# Changing an antibody Fv against a PTS family porter

The target is a PTS family porter from the Terrabacteria group.

Target sequence: MKRVEHILAALGGVDNVVSIEPCVTRLRCQVRNCEQVDEQALRRAGVHGVTVQGQSVQVIVGPDADLLASDLEDLWGEDHET

Starting Fv, with its heavy chain (HC) and light chain (LC) each numbered sequentially: VH: QVQLQESGPGLVKPSETLSLTCTVSGFSVSSYALHWVRQAPGKGLEWLGVITSSGRTYYNTPFTSRLTISVDTSKNQFSLKLSSVTAADTAVYYCARLSSYDDDHWGQGTLVTVSS VL: EIVLTQSPDFQSVTPKEKVTITCRASQSVYDLLHWYQQKPDQSPKLLIKHASTLVSGIPSRFSGSGSGTDFTLTINSLEAEDAATYYCQQQADFPFTFGQGTKLEIK

Predicted complex (target, then binder):
């Protein structure tokens, strides 16, 4: 399973994620329910830090943030297509 | 096997533009964040900037007005242009693929001397 | 900008002794701290990634520890070929930054 699939699941899955935006070395995520965010699962997926503040979740992923965000958007877009 | 190789003129006149190209093999330039780092003779390593896989660029603060990093996907290359150079820009220039999850890969470096 | 301060700047060391180099970050870099070795006229060579992960092919006498702001590179039994300059580097935020370097020489 790809790292991005583990990250998406740890954020609570496609139904919990509102948006994901890469910023420098971070993924800036908005979620519907922050209680569905599994911080330890994110760390097991190889993320380097997690900050949860309300519905805003910052995931520290390092220099490949844009690639990971693109892969997450592809995964998220496939699940939302009809 | 991943390889990066710098190329360009070794001598640049003051006030002109330093232009370098990094040719990569073993991966696509569009798939990774790609960096330029330099080292003045006898000095430490200085990070210059990055072009991300989405084409965004981030430059170290002293270089924001002078530095351009770009990519040419058809040639599998990325490049550095540094305008208005002075003797302080004399350095060995490295291109690199720096990664939090994969191995690092560095070019062998190319010395650029700024002299009239 | 995240400043990395290494200590010491220079050390002359007897072979087979233990060497410790420290790197302090001005703010947390999590575990996104890397150690490089550089010999004259060569590219930097990655030794330790993510604070403590030994890179494949690097001798086991090298180790790294720490997280957040305080990090240590250790060479447990110095070999003559370890004479080099060592740099820490953070990849937690742009601009990426390097420490000022620690030069090791053999007595």
């Amino acid at each position: 399973m790809k790292r991005v699939e583990h990250i998406l699941a740890a954020l609570g899955g496609v139904d919990n994620v509102v948006s994901i935006e890469p910023c420098v070395t971070r993924l800036r995520c908005q979620v519907r329910n922050c209680e569905q965010v599994d911080e330890q699962a994110l760390r097991r997926a190889g993320v380097h830090g997690v900050t949860v503040q309300g519905q805003s979740v910052q995931v520290i992923v390092g220099p490949d943030a844009d690639l990971l965000a693109s892969d997450l958007e592809d995964l998220w877009g496939e699940d939302h297509e009809t | 096997q991943v390889q990066l190789q710098e190329s360009g003129p070794g001598l640049v006149k003051p006030s002109e533009t330093l232009s370098l190209t990094c040719t990569v093999s073993g991966f696509s330039v569009s798939s990774y964040a790609l960096h330029w780092v330099r080292q003045a003779p006898g000095k430490g390593l200085e990070w210059l900037g990055v072009i991300t896989s989405s084409g965004r660029t981030y430059y170290n603060t002293p270089f924001t007005s002078r530095l351009t990093i770009s990519v040419d996907t058809s040639k599998n290359q990325f490049s550095l242009k540094l305008s208005s150079v002075t003797a302080a820009d004399t350095a060995v220039y490295y291109c690199a693929r720096l990664s939090s999850y994969d191995d690092d890969h560095w070019g062998q470096g190319t010395l650029v001397t700024v002299s009239s | 900008e995240i400043v990395l301060t290494q200590s010491p700047d220079f050390q002359s060391v007897t072979p087979k002794e233990k060497v410790t180099i420290t790197c302090r970050a001005s703010q947390s870099v999590y575990d996104l701290l890397h150690w490089y070795q550089q010999k004259p006229d060569q590219s930097p060579k990655l030794l330790i990634k993510h604070a403590s992960t030994l890179v494949s092919g690097i001798p086991s006498r090298f180790s790294g520890s720490g997280s957040g702001t305080d990090f240590t590179l250790t060479i447990n039994s110095l070999e003559a070929e370890d004479a080099a300059t060592y740099y820490c580097q953070q990849q937690a935020d742009f601009p990426f930054t390097f420490g000022q370097g620690t030069k090791l020489e053999i007595k």

All structures and binding effects described here are predicted by computation, and none has been measured.

## 1. LC L32I

What does LC L32I do to binding? It is predicted to impair binding severely.

LC Leu32 rests against target His48 in the starting design, but with isoleucine there the Fv cannot be placed reliably on the target. The two side chains differ only in branching, so shape probably matters here. The starting design remains the running best.

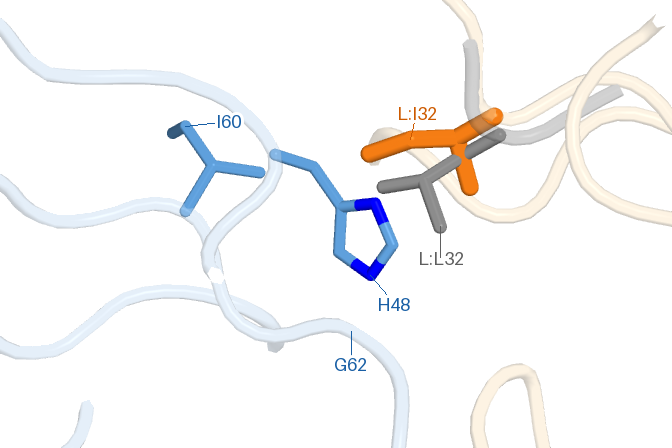
LC L32I is laid onto the earlier pose, with the old side chain gray, the new one orange, and target His48, Ile60 and Gly62 blue. Only one of the repeated predictions is pictured each time, with dashes for its possible hydrogen bonds; a bond that most other predictions lack is treated as absent in the text.

## 2. HC S53M and HC S100M

Do HC S53M and HC S100M together favour binding or disfavour it? They strongly disfavour it in the prediction, and both are dropped.

HC Ser53 hydrogen-bonds to the backbone of target Leu67, and HC Ser100 to that of target Val61. The candidate has no dependable pose. Methionine is larger and lacks a hydroxyl, so either change could cost a bond or cause crowding.

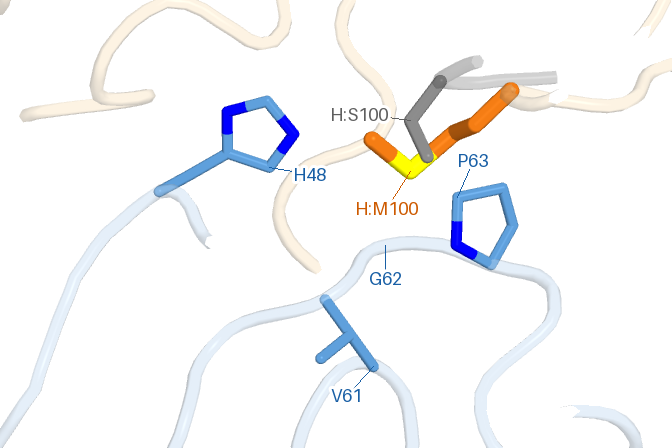
HC S100M is shown with target His48, Val61, Gly62 and Pro63.

## 3. HC S100R and LC D31S

Does pairing HC S100R with LC D31S make the association less stable? Yes, the computed association is far less stable, so the running best stands.

The changes remove the HC serine that bonds to target Val61 and the LC aspartate that bonds to target His48. No trustworthy complex emerges. A long, positive arginine may suit this spot poorly, but its effect cannot be separated from the loss of the aspartate.

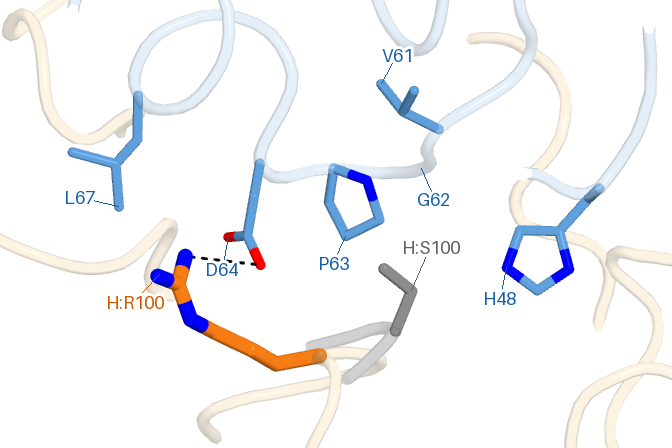
HC S100R is shown with target His48, Val61, Pro63 and Asp64.

## 4. HC R56N and LC A92Q

Does combining HC R56N and LC A92Q improve binding, or is it a liability? It is predicted to be a serious liability, and neither change is kept.

HC Arg56 only grazes target Pro22 and Asp66, while LC Ala92 hydrogen-bonds through its backbone to target Thr25. Glutamine could in principle keep that bond, and the new pose is uncertain, so the contacts do not explain so large a loss.

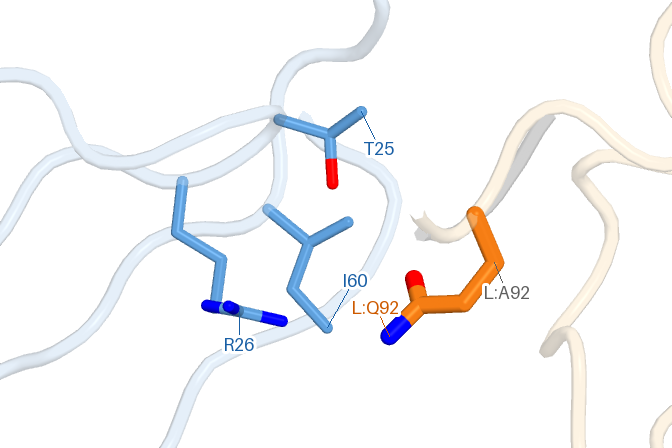
LC A92Q is shown with target Thr25, Arg26 and Ile60.

## 5. HC L98K and LC L32H

Is the candidate with HC L98K and LC L32H a weaker or stronger partner for the target? Much weaker, the prediction suggests, so it is set aside.

HC Leu98 brushes target Pro63, and LC Leu32 lies against target His48. Their replacements cannot be located with confidence. Putting a charged or polar group where a leucine may be partly buried is a plausible cost at either site.

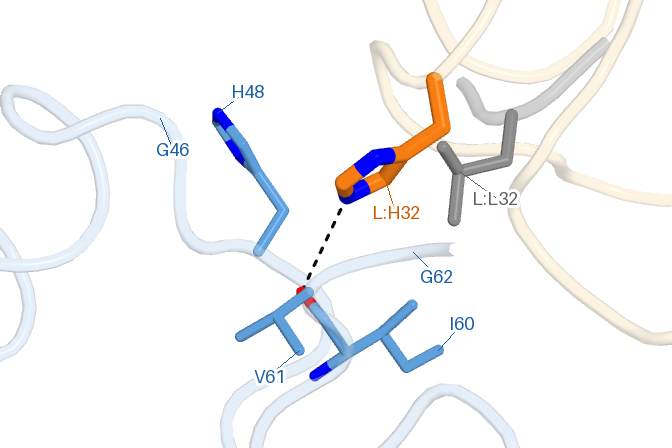
LC L32H is shown with target His48, Ile60, Val61 and Gly62.

## 6. HC Y101D and LC Y30F

Is HC Y101D with LC Y30F a gain, a loss or neutral for binding? It is about neutral as modelled, and the running best is unchanged.

HC Tyr101 lies against target Arg3 and Gly46 and hydrogen-bonds to the latter's backbone. Aspartate trades these contacts for a salt bridge to target Arg3, perhaps an even exchange. LC Phe30 still meets target Ile60, a contact that seems not to need the tyrosine hydroxyl.

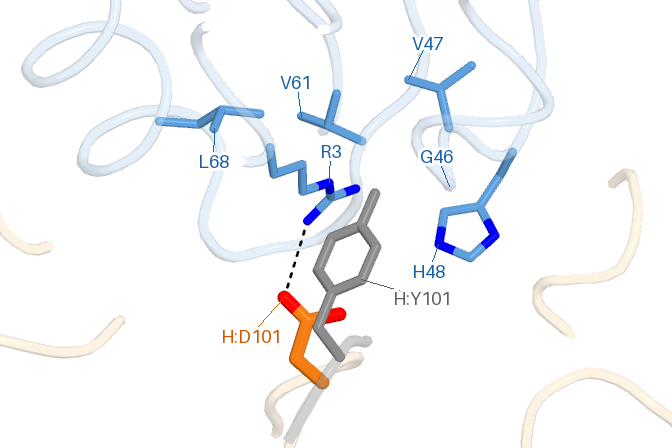
HC Y101D is shown with target Arg3, Gly46 and His48.

## 7. HC S53G

How does HC S53G affect binding? It is expected to impair binding, so serine stays.

Glycine has no side chain to bond to the backbone of target Leu67, and the Fv's placement becomes doubtful. This single change suggests that the hydrogen bond is useful, although glycine may also loosen the CDR-H2 loop.

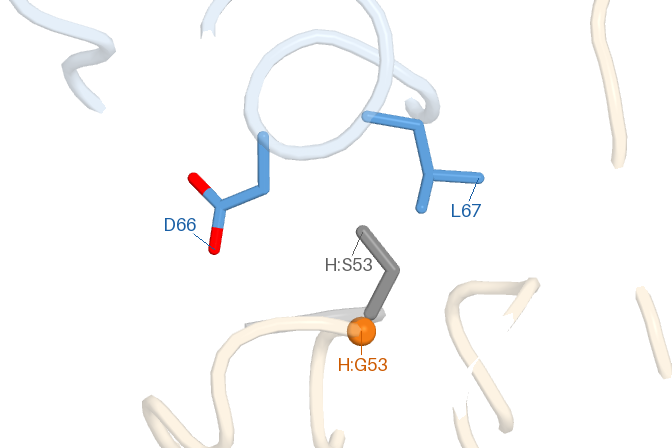
HC S53G is shown with target Asp66 and Leu67.

## 8. HC S99V and LC L32Q

Is binding favoured or disfavoured by HC S99V with LC L32Q? Computed binding is heavily disfavoured, and the pair is discarded.

Valine cannot reproduce the hydrogen bond from HC Ser99 to target Asp64, and glutamine puts a polar amide where LC Leu32 meets target His48. Either might explain why no convincing pose is found.

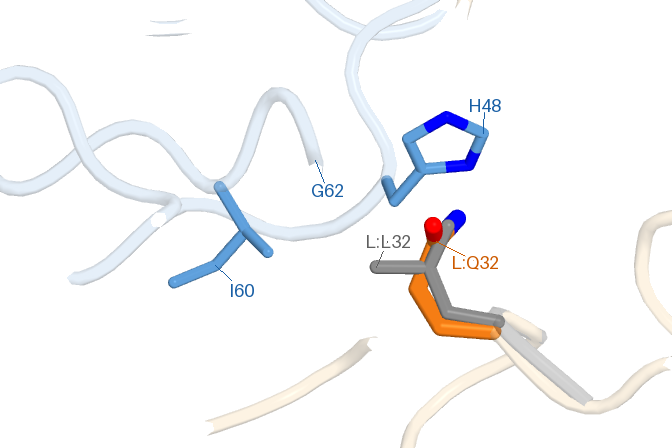
LC L32Q is laid onto the earlier pose beside target His48, Ile60 and Gly62.

## 9. HC S54R and HC Y101E

Do HC S54R and HC Y101E destabilise the association? No, predicted stability is about the same, and neither is carried forward.

At HC 54, arginine gives up serine's hydrogen bond to target Asp66. It instead lies along target Pro22 and Asp66, hydrogen-bonds to target Ser70 and forms a salt bridge with target Glu73. HC Glu101 loses tyrosine's contacts with target Gly46 but forms a salt bridge with target Arg3, and another appears between LC Asp93 and target Arg26. The cost of stripping water from these charges may cancel their attraction.

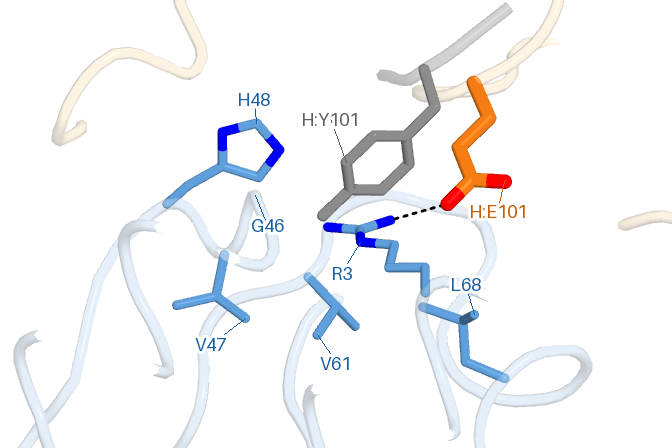
HC Y101E is shown with target Arg3, Gly46 and His48.

## 10. HC T52Y and LC F94Y

Are HC T52Y and LC F94Y together an improvement or a liability? They are a major liability for modelled binding and are left behind.

HC Thr52 touches and hydrogen-bonds to target Asp66, while LC Phe94 covers target Val24 and Thr25. Both changes add bulk, so crowding is possible, but the candidate's pose is too uncertain to confirm it.

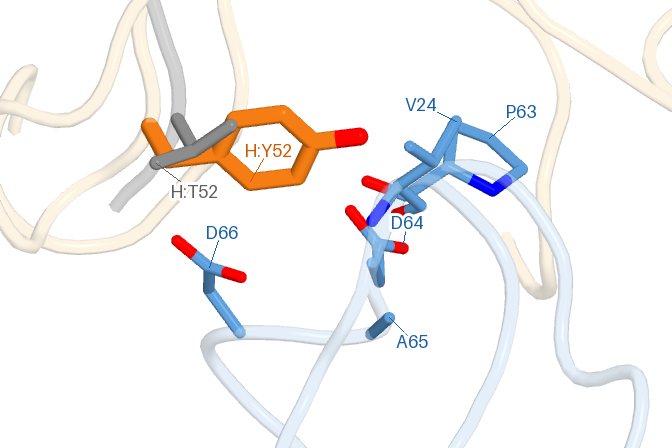
HC T52Y is laid onto the earlier pose beside target Val24, Pro63, Asp64 and Asp66.

## 11. HC S100M and LC D31Y

Do HC S100M and LC D31Y make the Fv a weaker or stronger partner? Far weaker, by prediction, so the starting design is still the running best.

Large side chains replace the small polar ones that bond to target Val61 and His48, and no reliable pose results. Methionine at HC 100 also features in candidate 2, which casts suspicion on it, though neither candidate isolates it.

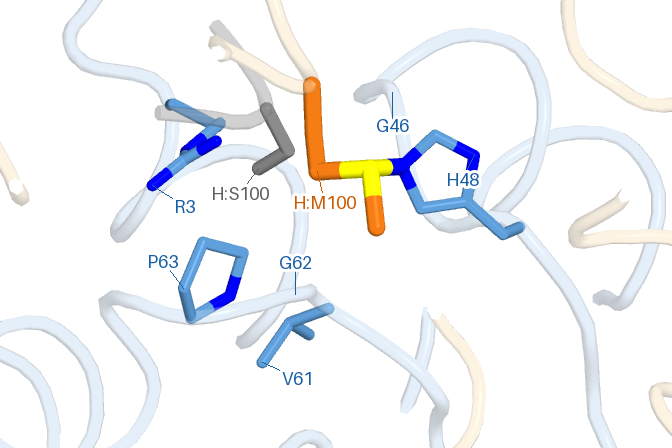
HC S100M is shown with target Arg3, His48, Val61 and Pro63.

## 12. HC S100D

Does HC S100D count as a gain, a loss or neutral? It is a predicted gain in binding, and this candidate becomes the running best.

Serine bonds to the backbone of target Val61 and touches target Pro63. Aspartate forms a salt bridge with target Arg3, touches and hydrogen-bonds to target His48, and bonds through its own backbone to target Asp64. HC Tyr101 loses its packing against target Arg3, but the balance is favourable. A short, negative side chain seems to complement the arginine and histidine here, as methionine and arginine presumably do not.

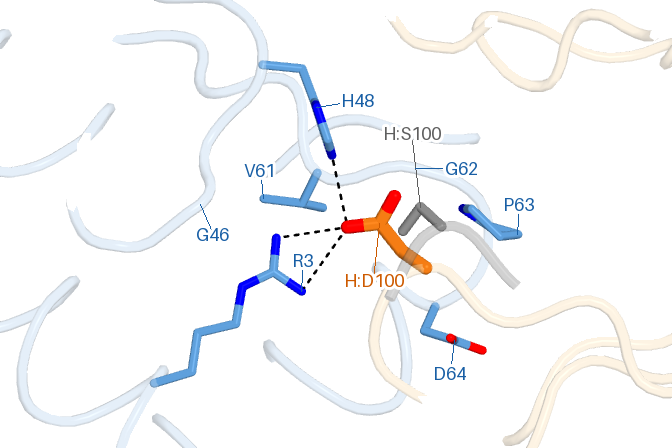
HC S100D is shown with target Arg3, His48, Val61 and Asp64.

## 13. HC Y101K and LC Y30R

What happens to binding when HC Y101K and LC Y30R are added? Predicted binding is badly impaired, and both are rejected.

In the running best, HC Tyr101 sits against target Asp64, and LC Tyr30 against target His48 and Ile60. The candidate cannot be positioned reliably. Lysine may be repelled by target Arg3, and arginine may be a poor substitute for the LC ring.

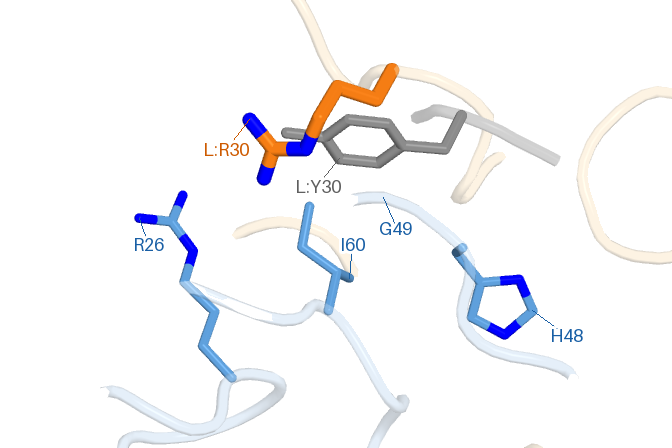
LC Y30R is shown with target Arg26, His48, Gly49 and Ile60.

## 14. HC Y32I and HC S53N

Do HC Y32I and HC S53N favour binding or disfavour it? They favour it in the model, and both join HC S100D in the running best.

HC Asn53 keeps serine's bond to the backbone of target Leu67, adds one to target Ser70, and nestles against target Asp66 and Leu67. Its longer polar side chain seems to suit this helix. HC Ile32 skims target Asp64, as tyrosine does, and also target Leu67.

Elsewhere, HC Tyr101 gains packing and a hydrogen bond with target Arg3, LC Leu32 reaches target Gly62, and HC Ser54 loses packing against target Asp66. Neither change can be credited alone.

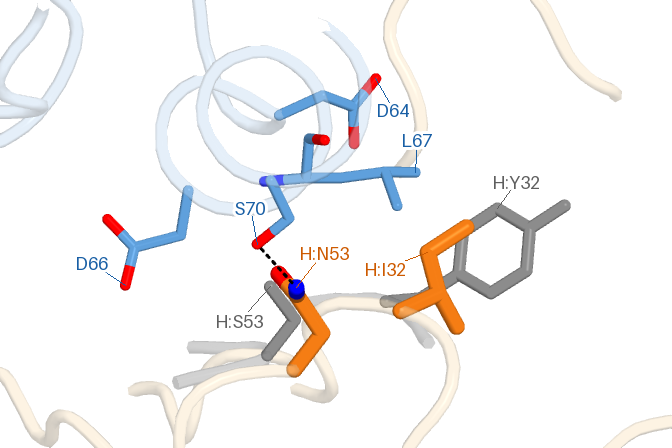
HC S53N and HC Y32I are shown with target Asp64, Asp66, Leu67 and Ser70.

## 15. HC N53L and HC R56N

Is the association less stable with HC N53L and HC R56N? Yes, it is computed to be less stable, and the running best holds.

HC Leu53 preserves the packing but loses the hydrogen bonds to target Leu67 and Ser70. HC Arg56 by now forms a salt bridge with target Asp66 and bonds to the backbone of target Pro22, whereas asparagine scarcely reaches the aspartate. HC Tyr101 also loses its bond to target Arg3. The missing polar contacts probably account for the decline.

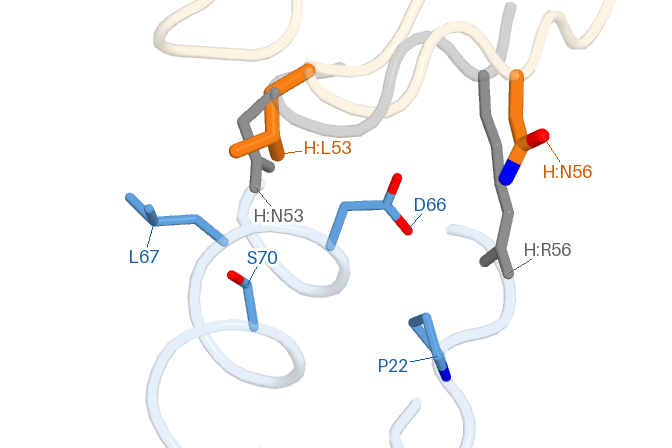
HC N53L and HC R56N are shown with target Pro22, Asp66, Leu67 and Ser70.

## 16. HC Y101D and LC F96M

Does HC Y101D with LC F96M improve binding, or is it a liability? It improves predicted binding, and both changes enter the running best.

LC Met96 rests on target Pro63, as phenylalanine does, and LC Phe94 now reaches that proline too. HC Asp101 gives up tyrosine's contacts with target Arg3 and sits near the like charge of target Asp64. Packing is also lost between HC Asp100 and target Pro63, and between LC Leu32 and target Gly62. Flexible methionine may ease the fit around the proline, but the contacts do not clearly explain the gain.

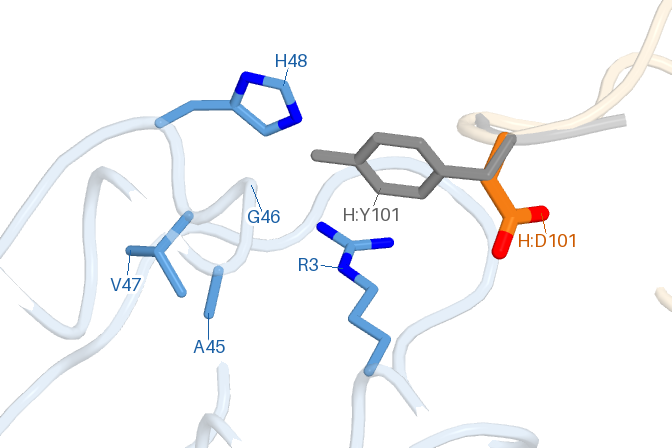
HC Y101D is shown with target Arg3, Ala45, Gly46 and His48.

## 17. HC N53K and HC D101Q

Is the candidate with HC N53K and HC D101Q a weaker or stronger partner? Weaker, it appears from the model, so neither change is adopted.

HC Lys53 still touches target Leu67 but loses the bond to its backbone and the packing against target Asp66. That aspartate also loses its salt bridge with HC Arg56, though it gains a bond to the HC Ser54 backbone. HC Gln101 removes the like-charge pairing and only brushes target Arg3 and Asp64. Any relief there seems outweighed by the losses in CDR-H2.

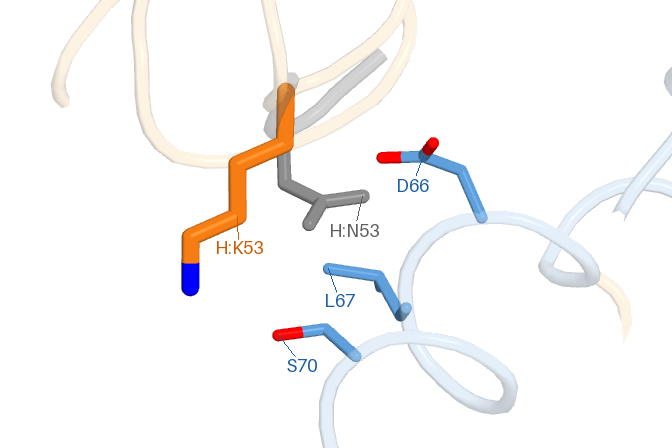
HC N53K is shown with target Asp66, Leu67 and Ser70.

## The resulting design

Candidate 16 is the best overall, carrying HC Y32I, HC S53N, HC S100D, HC Y101D and LC F96M. It is predicted to bind far better than the starting design, and its interface is modelled with confidence.

Final sequence: VH: QVQLQESGPGLVKPSETLSLTCTVSGFSVSSIALHWVRQAPGKGLEWLGVITNSGRTYYNTPFTSRLTISVDTSKNQFSLKLSSVTAADTAVYYCARLSDDDDDHWGQGTLVTVSS VL: EIVLTQSPDFQSVTPKEKVTITCRASQSVYDLLHWYQQKPDQSPKLLIKHASTLVSGIPSRFSGSGSGTDFTLTINSLEAEDAATYYCQQQADFPMTFGQGTKLEIK

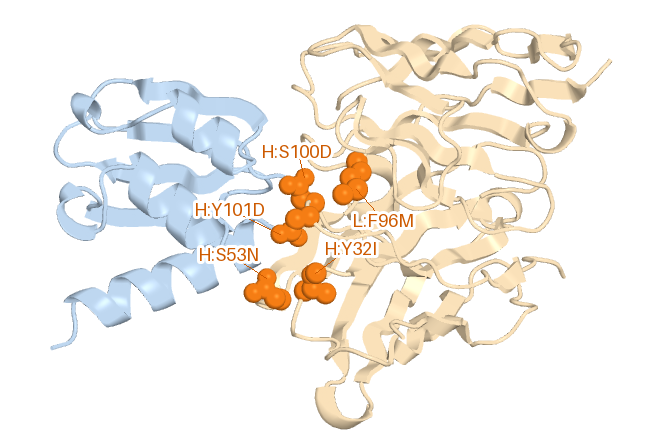
The whole final complex shows the target in pale blue, the binder in pale orange, and side chains that differ from the start as orange spheres.

## What this target wants from a binder

The predictions favour a short acidic side chain at HC 100, facing target Arg3 and His48. This is the only improvement traced to a single change. Along the target helix at Asp66 and Leu67, they favour polar partners: HC Thr52, Asn53, Ser54 and Arg56. Every candidate that puts glycine, leucine, methionine or lysine at HC 53 fares worse.

Target Asp64 is met by a hydrogen bond from HC Ser99 and packing from HC Ile32. Around target His48 and Ile60, the favoured design keeps a ring at LC 30, aspartate at LC 31 and leucine at LC 32. Target Val24, Thr25 and Pro63 take aromatic or hydrophobic packing from HC Tyr58, LC Phe94 and LC Met96, supported by LC Gln91 and the LC Ala92 backbone. HC 101 is more permissive, accepting tyrosine or an acid.

The predictions argue against replacing LC Leu32, even with isoleucine. They also discourage bulky replacements at HC 52, HC 100 and LC 31, and positive charge at HC 98, 100 or 101, although that evidence comes from paired changes. Extra salt bridges alone do not guarantee better predicted binding.